Student: The target is TsaE, a tRNA threonylcarbamoyladenosine biosynthesis protein from Mobiluncus: MTDLETTAALPVLATLETKTAAETRLLGQALAPFLKAGDLLILEGELGAGKTTFTQGLGAGLQVQQRVTSPTFIIARTHPVASGSGLVPLVHVDAYRLQAGDDIESLDLDSALEDSIVVVEWGKGKAEGISPHTLMVEIARPETTLPPGSDFADIPEDTPCVLTFRASAGAWDLSGLPAAWEALVRQA

The starting binder is a nanobody, numbered sequentially along its chain: QVQLQESGGGLVQAGGSLRLSCAASGSVGTIFLTGWYRQAPGKQRELLASITSGGITKYADSVKDRFTISRDNAKNTVYLQINSLKPEDTAVYYCNSVIFYSPSELTEYWGQGTQVTVSS

How does it sit?

Tutor: All structures and binding outcomes here are computed, not measured. The binder covers a largely helical patch. In CDR1, Phe32 lies against target Ala30, Pro33, Ala180 and Leu184, and Leu33 against Ala183, Leu184 and Gln187. Binder Leu47, Ser50 and Asn96 also meet Gln187, while Ile56 rests on target Ala60. In CDR3, Phe100 covers target Pro33, Phe34 and Ala180, Pro103 meets Phe34, Leu106 lies on Ala179 and Ala180, and Glu108 forms a salt bridge with Arg186.

Student: With that as the reference, how does the binder candidate Gly35Ser/Ser50Asp/Ile56Leu fare?

Tutor: It is predicted to be very harmful. Gly35 and Ser50 sit by target Gln187, where extra bulk or charge may fit poorly, and leucine reshapes the side chain on target Ala60. No reliable placement emerges, so the blame cannot be divided.

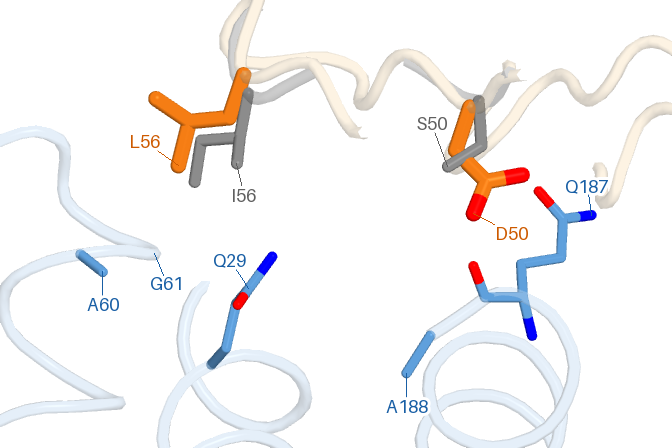
Ile56Leu and Ser50Asp overlaid on the reference pose, with old side chains gray, new ones orange and target residues, including Ala60 and Gln187, blue. Each close-up shows one of several predicted models, with close polar atoms joined by dashes; some don't hold up in repeat predictions, and the text doesn't count them.

Student: What about Phe32Gln/Leu106Ser?

Tutor: The modelled interaction gets much weaker, with no settled arrangement. Both hydrophobic side chains around target Ala180 become polar, which probably suits that nonpolar surface badly.

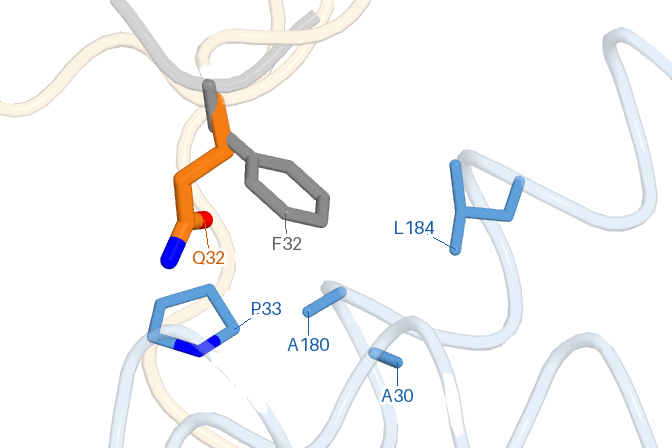
Phe32Gln overlaid on the reference pose, beside target Ala30, Pro33, Ala180 and Leu184.

Student: And Pro103Leu alone?

Tutor: It is expected to reduce affinity. Proline rests on target Phe34, whereas the leucine candidate has no dependable placement. Leucine is also hydrophobic, so losing proline's backbone constraint may be the cost here.

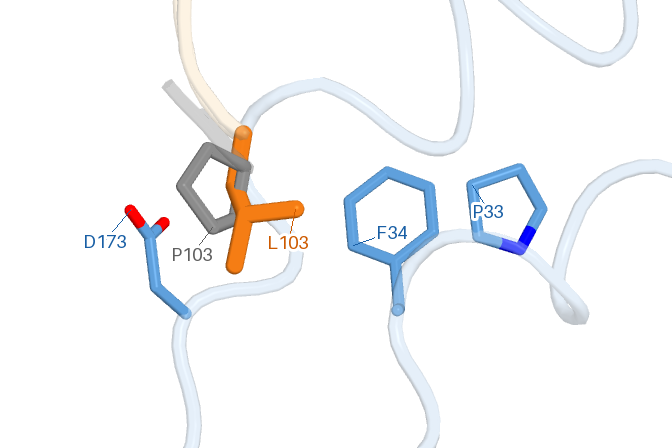
Pro103Leu near target Pro33, Phe34 and Asp173.

Student: How about Pro103Arg/Thr107Val/Glu108Asp?

Tutor: That candidate is less likely to bind, by the model, and its position is uncertain. Thr107 has no lasting contact to lose, but the proline on target Phe34 goes, and the shorter aspartate may struggle to reach target Arg186.

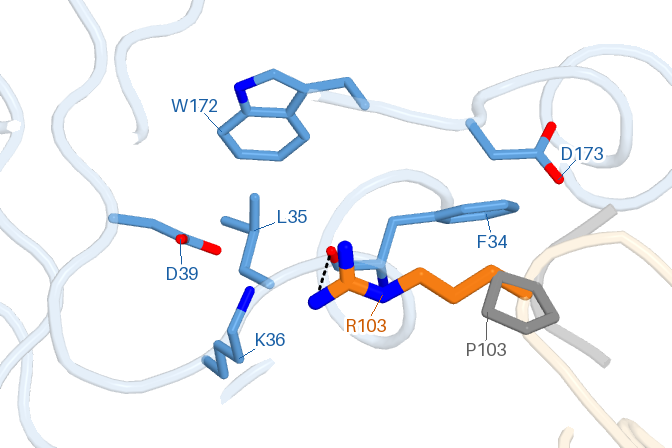
Pro103Arg near target Phe34, Lys36 and Asp39.

Student: What does Lys58Asn do?

Tutor: It is expected to enhance affinity greatly, and this candidate becomes the reference. In CDR2, Lys58 has no persistent partner, while asparagine settles against Ala188, the target's last residue. A short, neutral side chain may fit there better than a long, charged one.

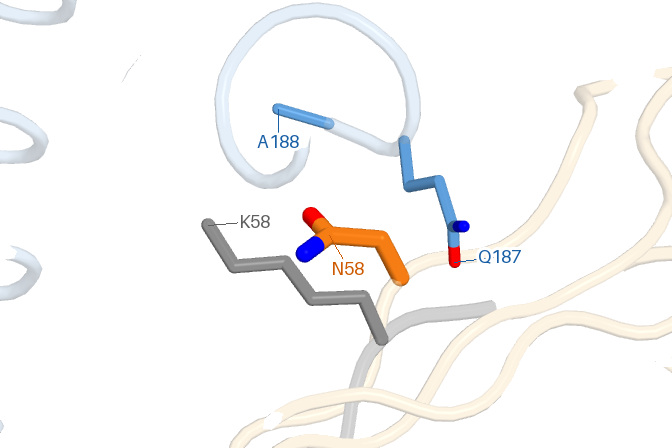
Lys58Asn beside target Gln187 and Ala188.

Student: Building on Asn58, what about Asn96Tyr/Phe100Ile/Pro103Arg?

Tutor: The modelled interaction weakens sharply. Arg103 gains a salt bridge with target Asp39 and a hydrogen bond to the Phe34 backbone, but lies near the positive Lys36. Ile100 keeps target Pro33 and Phe34 but loses Ala180, and Tyr96 only grazes the target. Binder Leu33 also loses target Leu184, and Ser50 its hydrogen bond to the Gln187 backbone. The new contacts apparently cannot offset the losses.

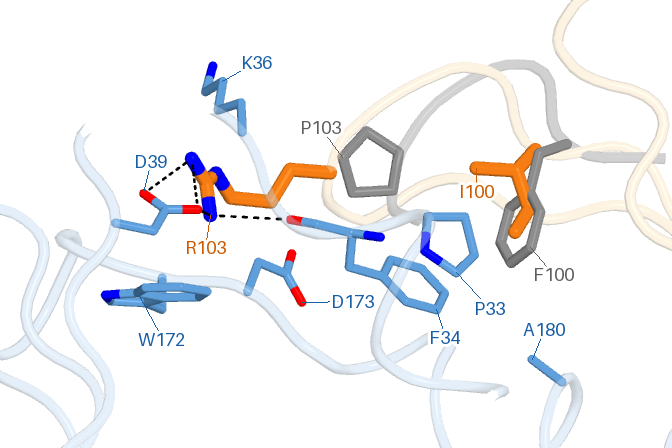
Pro103Arg and Phe100Ile with target Pro33, Phe34, Lys36, Asp39 and Ala180.

Student: And Gly35Arg/Ser50Thr?

Tutor: This pair is predicted to do great harm, leaving no trustworthy placement. Both changes add bulk by target Gln187, so crowding or disruption of Ser50's hydrogen bond is plausible.

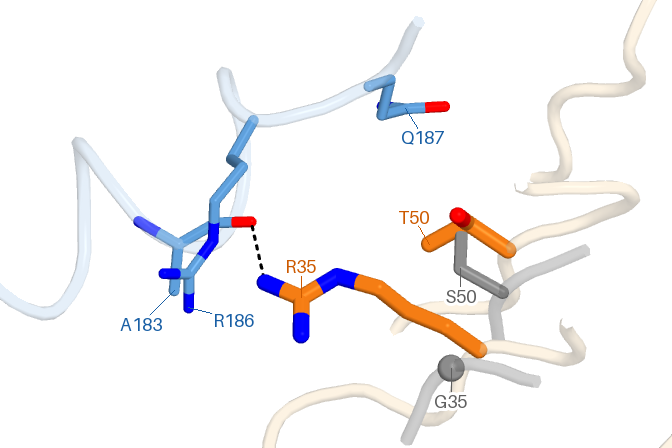
Gly35Arg and Ser50Thr near target Ala183, Arg186 and Gln187.

Student: What happens with Thr34Asn/Ser53Gln/Val98His?

Tutor: The modelled interaction gets stronger, and all three changes enter the reference. Val98 only brushes target Ala183, whereas histidine lies against it and hydrogen-bonds to target Arg186. Binder positions 34 and 53 stay at the fringes of target Gln187 and Gln63, respectively. Histidine offers the visible explanation, but no candidate isolates it.

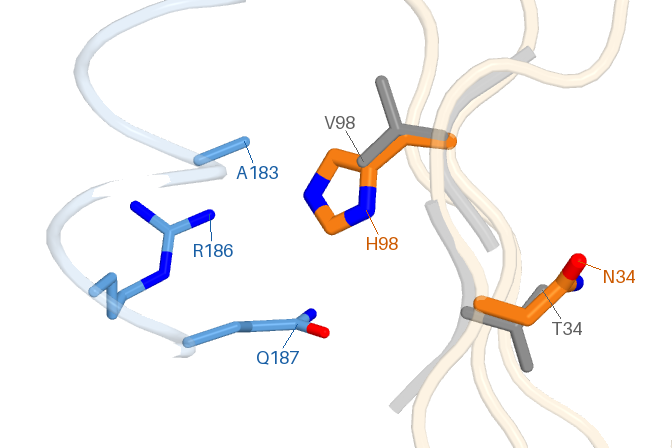
Val98His and Thr34Asn near target Ala183, Arg186 and Gln187.

Student: From there, Leu33Asn/His98Leu/Pro103Ala?

Tutor: Binding becomes far less likely, by the model, and no clear arrangement is found. Asn33 puts a polar group where leucine covers target Ala183 and Leu184, and Leu98 cannot hydrogen-bond to target Arg186. Ala103 offers less surface than proline, which in this reference meets target Phe34 and Asp173. Any of these could contribute.

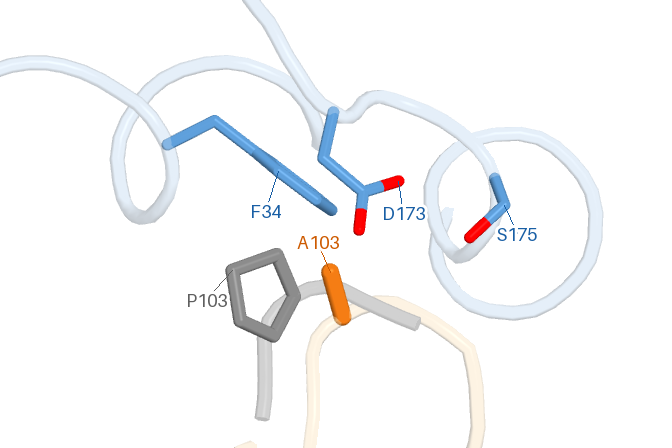
Pro103Ala beside target Phe34, Asp173 and Ser175.

Student: How does Phe100Ser/Pro103Asn/Leu106Lys compare?

Tutor: A large drop in affinity is expected, and the binder's placement is unresolved. Three nonpolar CDR3 residues turn polar or charged, probably stripping the hydrophobic cover from target Pro33, Phe34, Ala179 and Ala180.

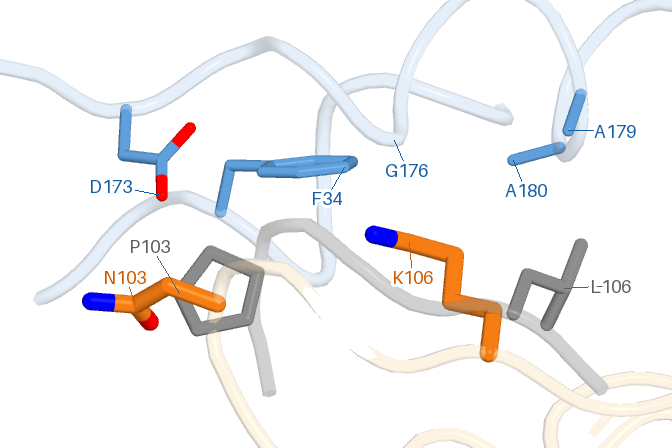
Pro103Asn and Leu106Lys overlaid on the reference pose, near target Phe34, Ala179 and Ala180.

Student: What about Asn58Thr/Leu106Ser?

Tutor: It is predicted to be severely harmful, again without a dependable placement. Threonine may not reproduce asparagine's fit on target Ala188, and serine offers little to target Ala179 and Ala180. The two effects cannot be separated.

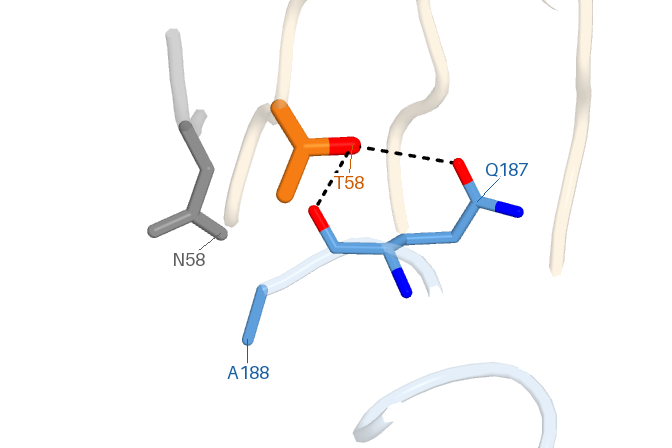
Asn58Thr beside target Gln187 and Ala188.

Student: And Thr30Ser/Pro103Leu?

Tutor: The pair is predicted to be helpful and joins the reference. Neither residue at binder position 30 holds a steady contact. Leu103 keeps proline's contacts with target Phe34 and Asp173, and the backbone hydrogen bond to Gly176, while framework Tyr37 now lies against target Gln187. Pro103Leu alone is predicted to harm the starting design, so its effect seems to depend on Ser30 or the changes adopted since. The contacts do not say which.

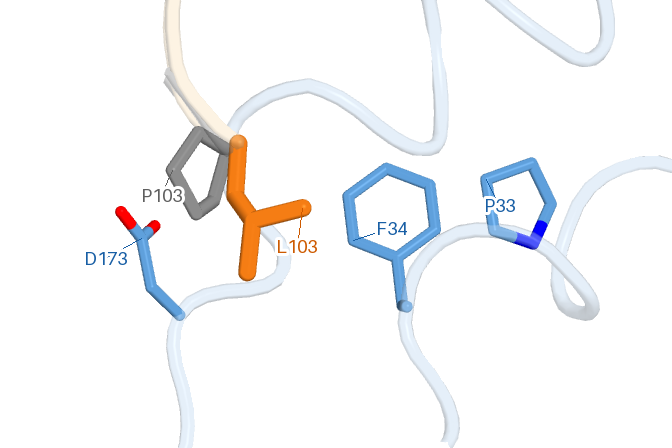
Pro103Leu with target Pro33, Phe34 and Asp173.

Student: What does Leu106Ile do to that reference?

Tutor: It makes the modelled interaction much weaker. Leucine covers target Ala179 and Ala180, but isoleucine keeps only Ala180, and binder Tyr37 no longer rests on target Gln187. The two side chains are isomers, so shape appears to matter as well as hydrophobicity.

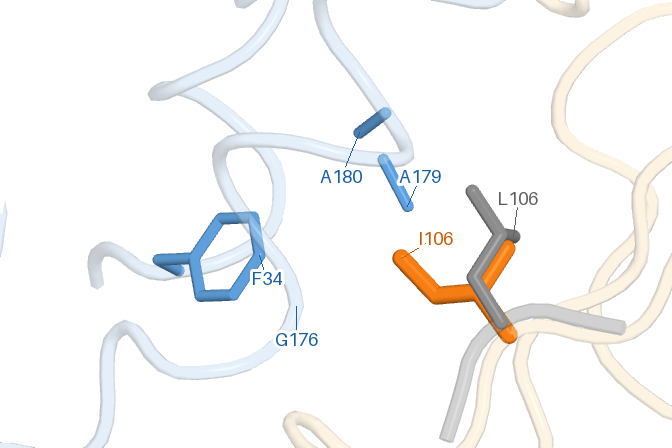
Leu106Ile near target Phe34, Gly176, Ala179 and Ala180.

Student: How about Phe32Arg/Ile56Met/Leu106Val?

Tutor: That candidate is much less likely to bind, by the model, which cannot place it reliably. Arginine brings charge to the nonpolar target Pro33, Ala180 and Leu184, methionine alters the contact with Ala60, and valine shortens the reach toward Ala179. Their individual costs are unknown.

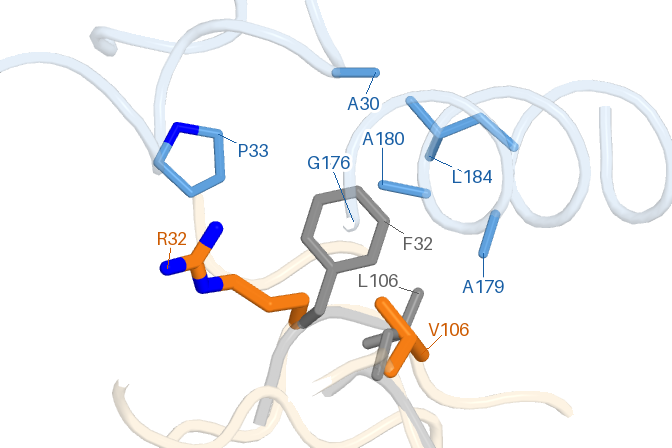
Phe32Arg and Leu106Val overlaid on the reference pose, near target Pro33, Ala179, Ala180 and Leu184.

Student: And Gly35Arg/Ile56Gln?

Tutor: Affinity is expected to fall. Where glycine hardly reaches the target, arginine hydrogen-bonds to the backbone of Ala183, Leu184 and Arg186, but approaches Arg186's positive charge. Gln56 still meets target Ala60. Binder Tyr37, Thr52 and Gln53 gain contacts, yet Leu33 and Tyr37 both lose target Gln187. Repulsion and that loss may outweigh the gains.

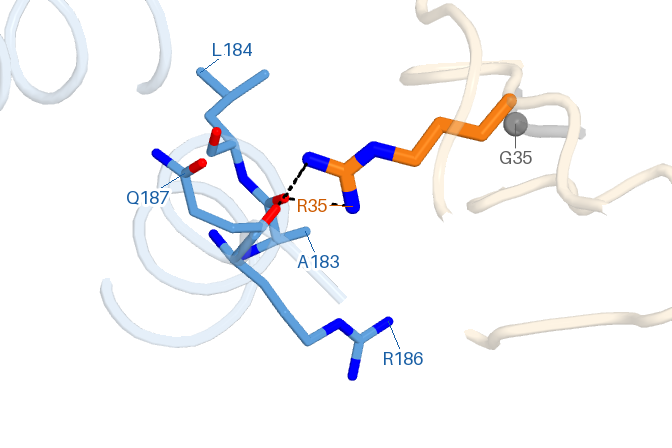
Gly35Arg with target Ala183, Leu184, Arg186 and Gln187.

Student: What about Phe32Ile?

Tutor: It is predicted to be very harmful, with no convincing placement. Isoleucine is hydrophobic too, but probably cannot span target Pro33, Ala180 and Leu184 as the broad ring does.

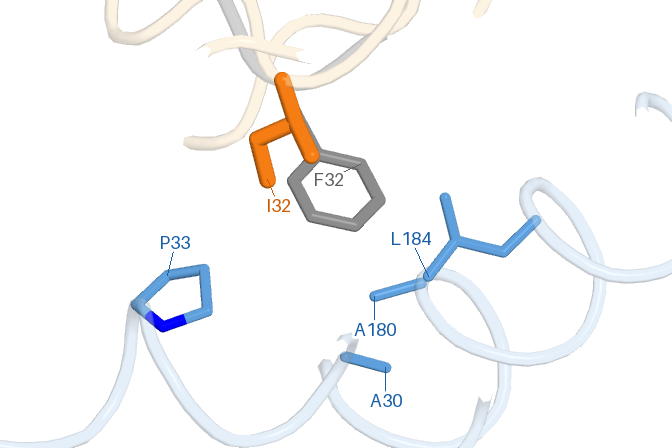
Phe32Ile overlaid on the reference pose, beside target Pro33, Ala180 and Leu184.

Student: And Thr52His?

Tutor: The modelled interaction gets far weaker, and the binder's position is uncertain. Threonine only skims target Gln29 and Leu184, so lost contacts explain little. The larger ring may lack room.

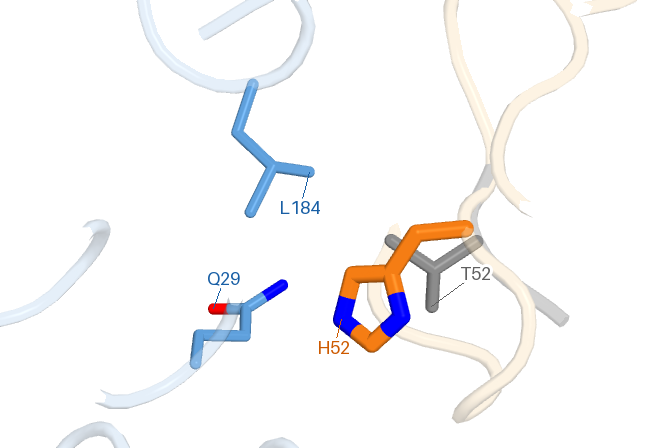
Thr52His overlaid on the reference pose, near target Gln29 and Leu184.

Student: Which design comes out best overall?

Tutor: The one carrying Thr30Ser/Thr34Asn/Ser53Gln/Lys58Asn/Val98His/Pro103Leu. It has a confidently modelled interface and is predicted to bind far better than the start: QVQLQESGGGLVQAGGSLRLSCAASGSVGSIFLNGWYRQAPGKQRELLASITQGGITNYADSVKDRFTISRDNAKNTVYLQINSLKPEDTAVYYCNSHIFYSLSELTEYWGQGTQVTVSS

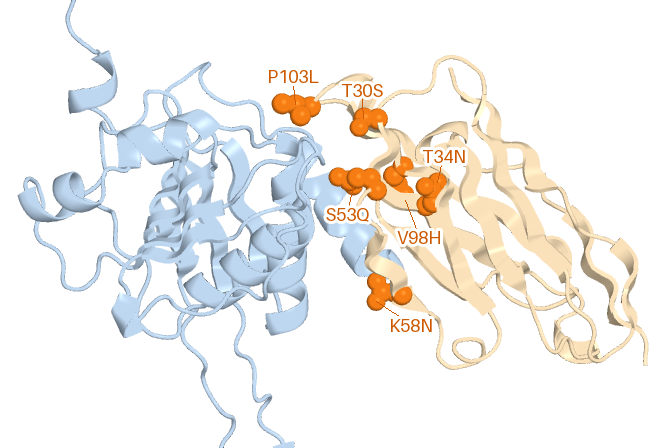
The final complex, with the target pale blue, the binder pale orange and side chains that differ from the start as orange spheres.

Student: So what does this target want from a binder?

Tutor: The predictions favor well-shaped hydrophobic cover: binder Phe32 across target Pro33, Ala180 and Leu184, Leu33 on Ala183 and Leu184, Phe100 on Pro33 and Phe34, Leu106 on both Ala179 and Ala180, and Ile56 on Ala60. The evidence is clearest at binder positions 32 and 106, where even isoleucine is predicted to cost a great deal.

At the target's tail, they favor neutral polar partners: binder Tyr37 and Ser50 hydrogen-bonding to Gln187, and Asn58 against Ala188. Binder His98 lies on target Ala183, though its bond to Arg186 does not persist in the final design. Binder Leu103 suits target Phe34 and Asp173, but is favored only alongside the other changes.

They argue against polar or charged replacements in the hydrophobic core, extra bulk at binder positions 35, 50 and 52, and arginine near target Lys36 or Arg186, although much of that evidence comes from combined changes.